Biochemist: The target is a gamma-butyrobetaine hydroxylase-like N-terminal domain-containing protein from Alteromonadales.

Target sequence: MALTMISITDAQLHCDSSLVKVCFDDNSNHFISFELLRIYSPMACKVPDGHQQPRLVTDKAFVRVDKMTHLPKGGLTITFDDGHFSGIFEPHYLLKLCQEQDSLWCDYLARFKAAQQWRNNTISAQVLY

Starting minibinder: QRVFDVRLEKQLGPNVGTFVFRGRRFAFRFNENAGEYRLFHPHGRILEVESVDFERKRARIIEQ

Computed backbone of the complex, before any changes:
């Protein structure tokens, strides 16, 4: 089964719940949060020059969507109210996010916890009087 | 940890819904692989959804 065979048939903003409903041509329907889309947007996942991983996205629990566009070529783009442009969520990638969202949350929260623990250790070492 | 019985706000699908707790809206879904309800928002939140009764429009939630 070729990955390029999946298509997005519909996408709806549910702003009061901060969810996007995405429908695919395999008759599956999925909800996914604005926050998870912001964390794992294609542009947010780019690795900056000279770095080993993407920058950690933080403080997006209440992010809103300013604009969502379903492209003629089949992808989805989102502009968030913090000014971030998502890049193109290709249909296969968006389906993966929807299907794997629990594990993606676990991965994100582990990265967040590790960064917070590192910051706490550094702050403790700096308080010397 | 504390257990609360909350009223469901909306049902968005067969196993997808929302509730309001302490002035804030939470959305949840049933994860068939895990056999349990999960919040759509970050798992670092202190709330867990223990059970949902869509017929009675009630849910039991756990605050850590």
């Amino acid at each position: 089964m070729a990955l390029t065979m999946i298509s997005i048939t519909d996408a709806q903003l549910h702003c009061d719940s901060s969810l996007v409903k995405v429908c695919f041509d395999d008759n599956s329907n999925h909800f996914i949060s604005f926050e998870l889309l912001r964390i794992y947007s294609p542009m947010a996942c780019k690795v900056p020059d000279g770095h080993q991983q993407p920058r950690l996205v933080t403080d997006k629990a209440f992010v809103r969507v300013d604009k969502m566009t379903h492209l003629p070529k089949g992808g989805l783009t989102i502009t968030f109210d913090d000014g971030h442009f998502s890049g193109i969520f290709e249909p296969h990638y968006l389906l993966k996010l929807c299907q794997e969202q629990d594990s993606l949350w676990c991965d994100y929260l582990a990265r967040f916890k590790a960064a917070q623990q590192w910051r706490n250790n550094t702050i403790s070492a700096q308080v010397l009087y | 940890q504390r257990v609360f019985d909350v009223r469901l706000e909306k049902q968005l699908g067969p196993n997808v819904g929302t509730f309001v707790f302490r002035g804030r809206r939470f959305a949840f879904r049933f994860n068939e692989n895990a056999g349990e309800y999960r919040l759509f928002h970050p798992h670092g939140r202190i709330l867990e959804v223990e059970s949902v009764d869509f017929e009675r429009k009630r849910a039991r939630i756990i605050e850590q």

Structural biologist: Every structure and outcome here is a computed prediction, not a measurement.

Biochemist: The first round is K10R, at a binder lysine that forms a salt bridge with target D16. What happens?

Structural biologist: It is predicted to be neutral, so K10 stays. Arginine makes the same bridge, suggesting that either positive side chain serves.

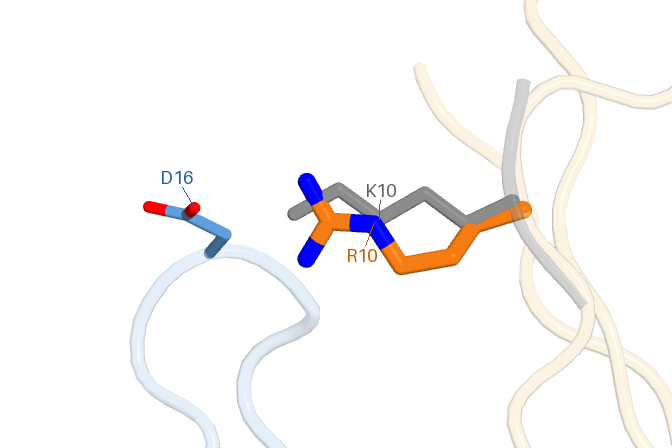
K10R beside target D16, with the old side chain gray, the new one orange and target residues blue. Here and below, any dashes link polar atoms that lie close in one sampled model; the text counts only contacts that most of the models share.

Biochemist: What about H43F, at a loop histidine with no steady target contact?

Structural biologist: It ranks about level and is not kept. Phenylalanine rests against target Y108 and L109, but these contacts bring no evident gain.

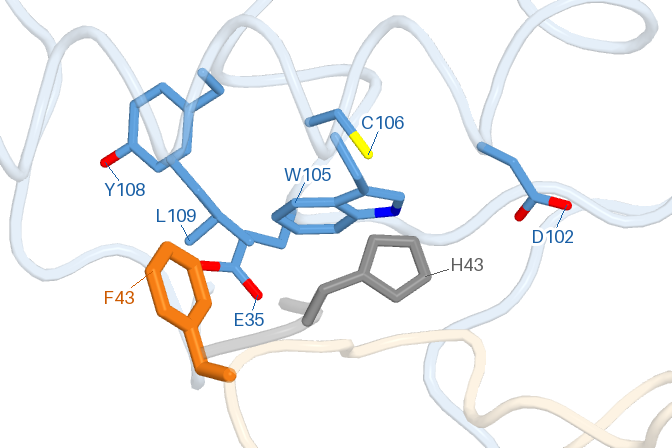
H43F with target residues including W105, Y108 and L109.

Biochemist: Next come V16A, R38E and F40L together. Binder V16 touches target F31, and R38 pairs with target D102. F40 lies against target L19, F31, I32 and Q101, with a backbone hydrogen bond to W105.

Structural biologist: The combination ranks far lower and is dropped. The model cannot place the binder reliably. Lost hydrophobic contact or repulsion from target D102 could be responsible, but this round cannot separate the edits.

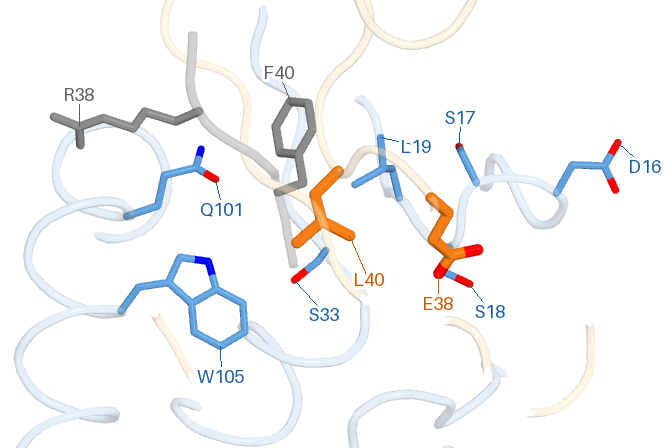
F40L and R38E with target residues including L19, Q101 and W105.

Biochemist: And R24E, where the arginine leans on target F62?

Structural biologist: Expected affinity is about unchanged, and R24 stays. Glutamate only grazes F62, so that contact probably contributes little.

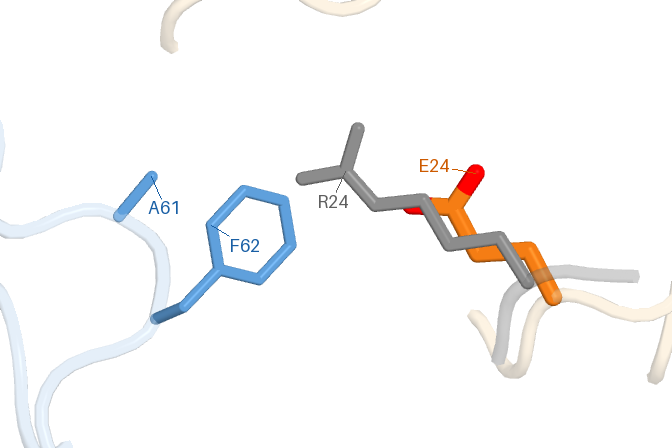
R24E near target A61 and F62.

Biochemist: Binder N31 hydrogen-bonds to target D102. How does N31L fare?

Structural biologist: It is comparable by the score and is not adopted. Leucine sits against D102 instead, so the hydrogen bond appears replaceable.

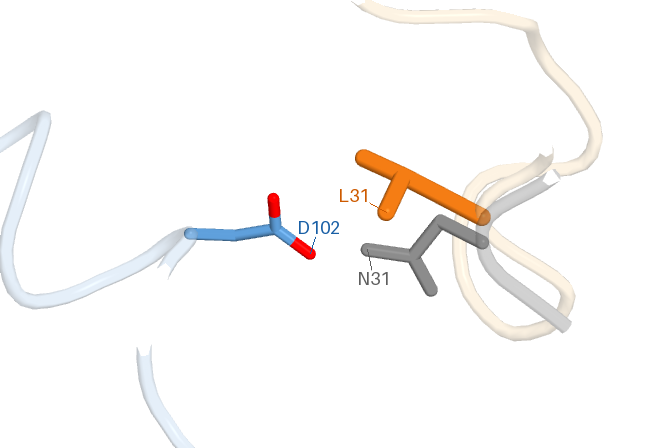
N31L beside target D102.

Biochemist: What does R45K do, at a loop position without a consistent target partner?

Structural biologist: It is predicted to be neutral, leaving the starting design in place. Lysine finds no steady partner either.

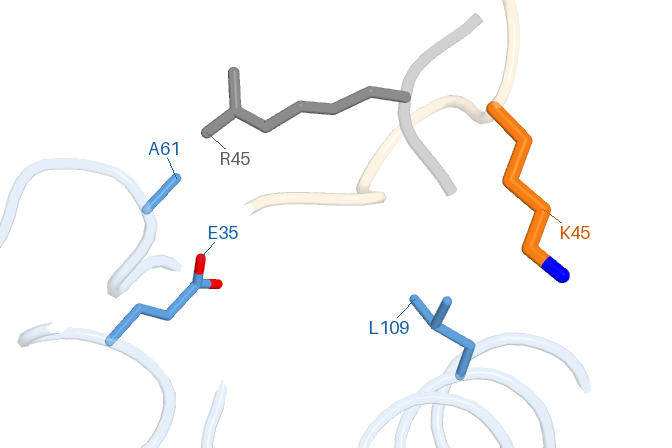
R45K with target E35, A61 and L109.

Biochemist: What about F40L alone, replacing the ring that contacts target L19, F31, I32 and Q101?

Structural biologist: It is expected to enhance affinity and becomes the best design so far. Leucine keeps target L19, F31 and the backbone bond to W105, while giving up I32 and Q101. A smaller hydrophobic group may seat the loop more comfortably. The earlier triple's loss therefore probably involves V16A, R38E or an interaction among the edits.

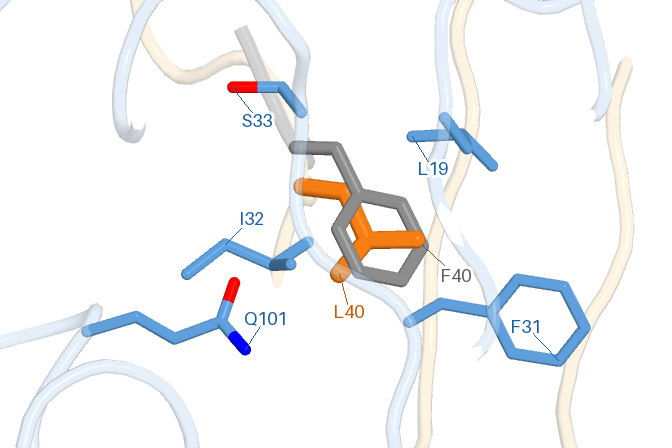
F40L among target L19, F31, I32, S33 and Q101.

Biochemist: In that design, binder P42 touches target W105. What follows from P42Q?

Structural biologist: It ranks lower, so proline stays. Glutamine reaches target W105 and L109, and the loop gains backbone bonds to target S33 and E35, while binder H41 moves from target W105 to L19. These contacts do not explain the decline.

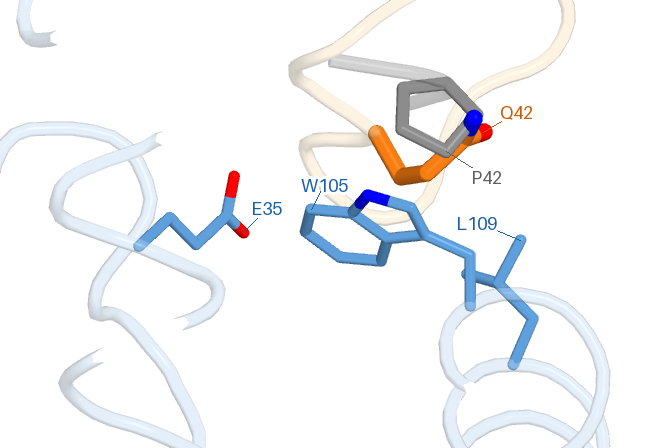
P42Q with target E35, W105 and L109.

Biochemist: And N31D, at the asparagine bonded to target D102?

Structural biologist: It is far less likely to bind, by the model, and is discarded. No dependable binding arrangement emerges. Since leucine was tolerated here, repulsion between two carboxylates is a likelier cause than the missing hydrogen bond.

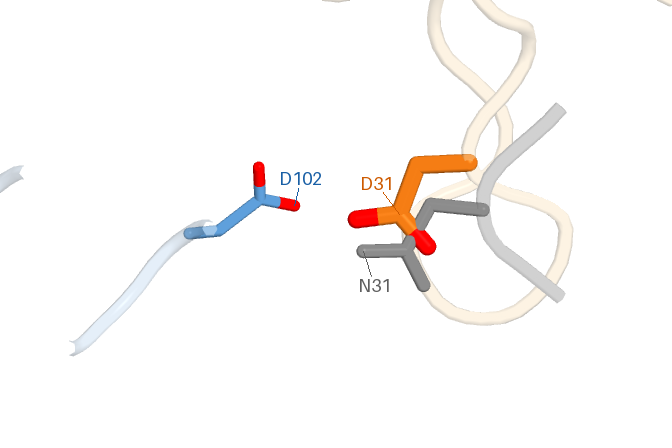
N31D beside target D102.

Biochemist: The next round combines V20I, A34L and P42Q. Of the old residues, only P42 steadily touches the target, at W105.

Structural biologist: Together they are predicted to be beneficial, and all three enter the best design so far. Binder I20 and L34 make no steady target contact. Q42 lies against target W105 and L109, with a backbone bond to E35. The backbone bond of L40 switches from target W105 to S33, and H41 engages target S17 and S18. Binder L12 leaves target F31, and R38 loses its salt bridge. Because P42Q alone ranked lower, one or both companion edits may help position the loop indirectly.

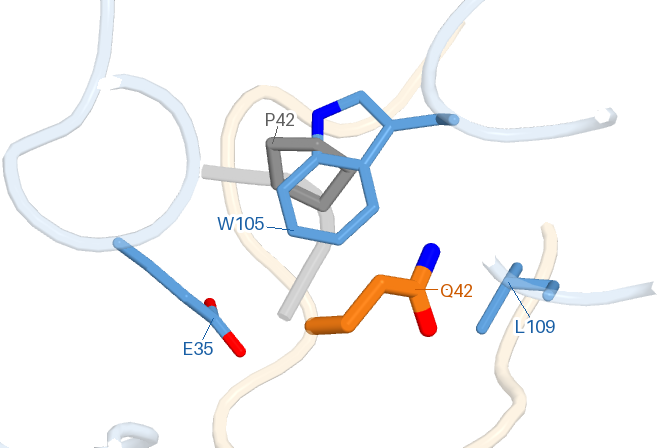
P42Q with target E35, W105 and L109, the old binder laid onto the new pose.

Biochemist: With Q42 now meeting target E35, W105 and L109, what does Q42I do?

Structural biologist: It is inferior by the score, so glutamine remains. Isoleucine touches target E35, W105 and Y108 without the backbone bond, and binder H43 loses target A61 and F62. Branching close to the backbone may distort the loop.

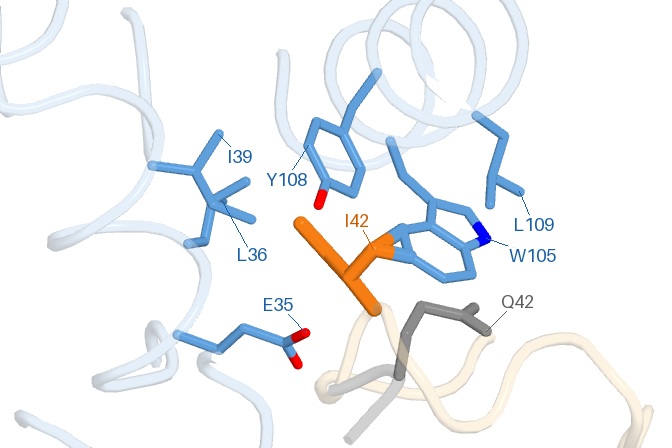
Q42I with target residues including E35, W105 and Y108.

Biochemist: Binder L40 covers target L19 and F31 and bonds through its backbone to S33. How about L40R?

Structural biologist: It is expected to reduce affinity sharply and is rejected. The model finds no convincing placement, plausibly because burying a charge against this hydrophobic patch is costly.

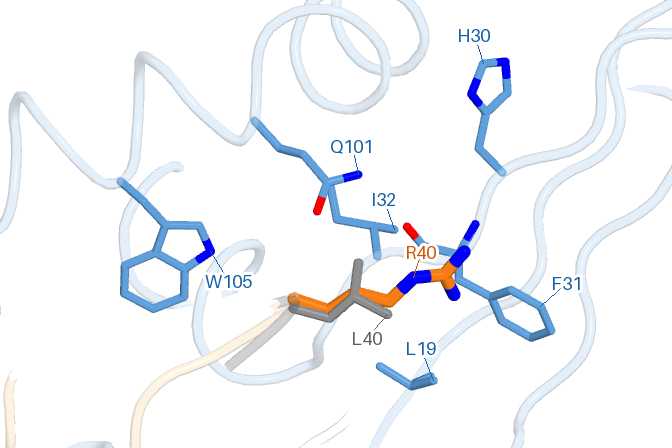
L40R laid onto the earlier design's pose, with target residues including L19, F31 and W105.

Biochemist: Binder R25 hydrogen-bonds to the backbone of target D16 and touches S17. What happens with R25W?

Structural biologist: It is predicted to be strongly deleterious, so R25 stays. Tryptophan merely brushes D16, and binder H43, G44 and I46 lose contacts with target F62, E35 and L109, respectively. Arginine's long, flexible hydrogen-bond donor may help align the wider interface.

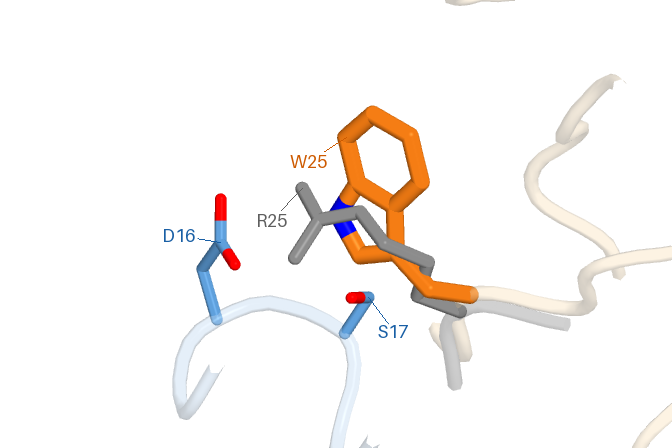
R25W beside target D16 and S17.

Biochemist: And K10L, now that the lysine only skims target D16?

Structural biologist: It ranks far lower and is set aside. Leucine contacts target F31, and the binder sits differently. Given that arginine was tolerated earlier, trading positive charge for a hydrophobic group may encourage a poorer arrangement.

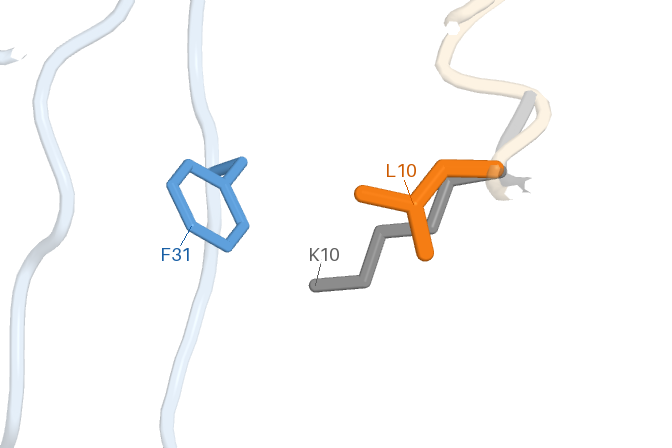
K10L with target F31, the old binder laid onto the new pose.

Biochemist: What about R25Y, N31V and I46T together? R25 engages target D16 and S17, N31 bonds to target D102, and I46 nestles against target L109, F112 and K113.

Structural biologist: The set is far inferior by the score and is not kept. Tyrosine touches target D16 without the hydrogen bond, valine hardly reaches D102, and threonine has no steady contact. Binder Q42 and H43 also lose their backbone bonds to target E35. Any of these edits could contribute.

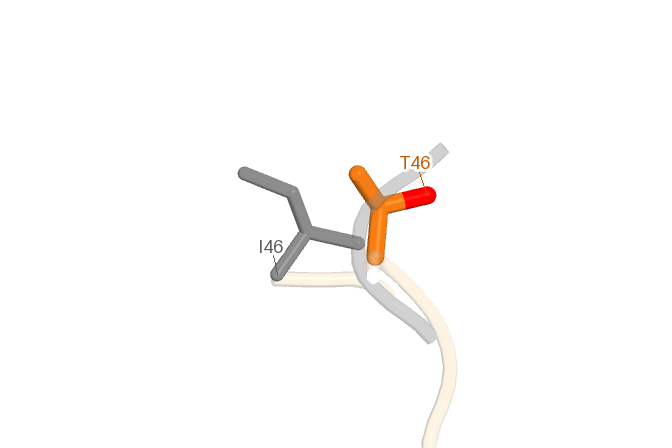
I46T, with the old binder laid onto the new pose and no target residue close enough to draw.

Biochemist: Binder G13 sits in a strand, with no stable target contact. What does G13E do?

Structural biologist: It is expected to enhance affinity and is kept. Glutamate forms a salt bridge with target K21 and lies against F31, so it probably adds both charge pairing and packing where glycine offered no side chain.

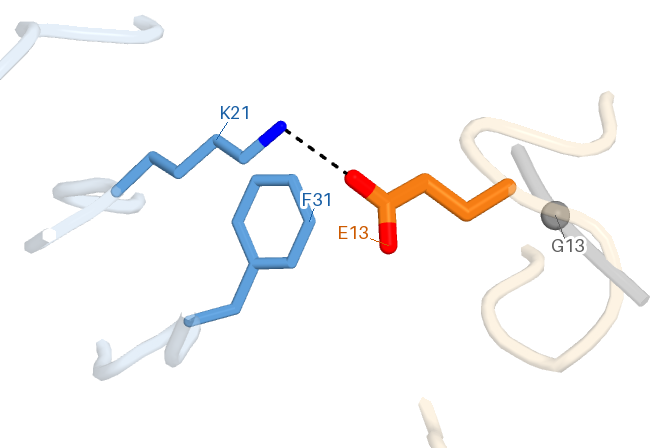
G13E beside target K21 and F31.

Biochemist: Which design is best overall?

Structural biologist: The one carrying G13E, V20I, A34L, F40L and P42Q. It ranks far higher than the start, and its interface is predicted with confidence.

Its sequence: QRVFDVRLEKQLEPNVGTFIFRGRRFAFRFNENLGEYRLLHQHGRILEVESVDFERKRARIIEQ

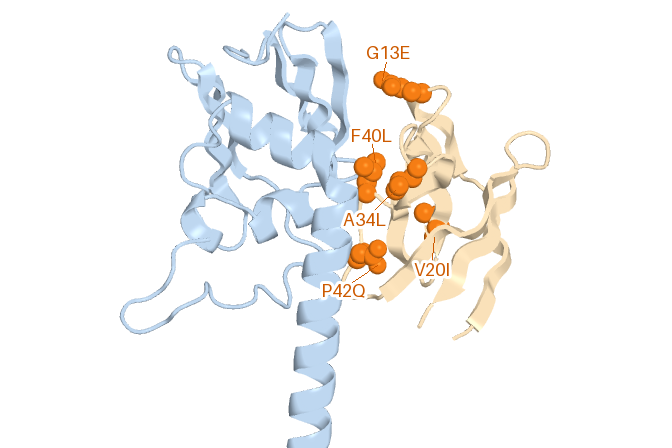
The whole final complex, with the target pale blue, the binder pale orange and side chains that differ from the start as orange spheres.

Biochemist: So what does this target want from a binder?

Structural biologist: The predictions favor hydrophobic cover for target L19 and F31, supplied by binder V16, A27 and L40, with leucine preferred to phenylalanine at 40. Binder I46 adds packing against the target helix bearing L109 and F112.

Around these, they favor polar partners: binder E13 for target K21, R25 for the backbone of target D16, and an uncharged residue at 31 facing target D102. The binder loop from 40 to 43 hydrogen-bonds to target S17, S33, E35 and A61, although Q42 is favored only in the design that also carries I20 and L34. Binder positions 24 and 45 look tolerant.

The predictions argue against aspartate at binder position 31, arginine at 40, tryptophan at 25, leucine at 10 and isoleucine at 42.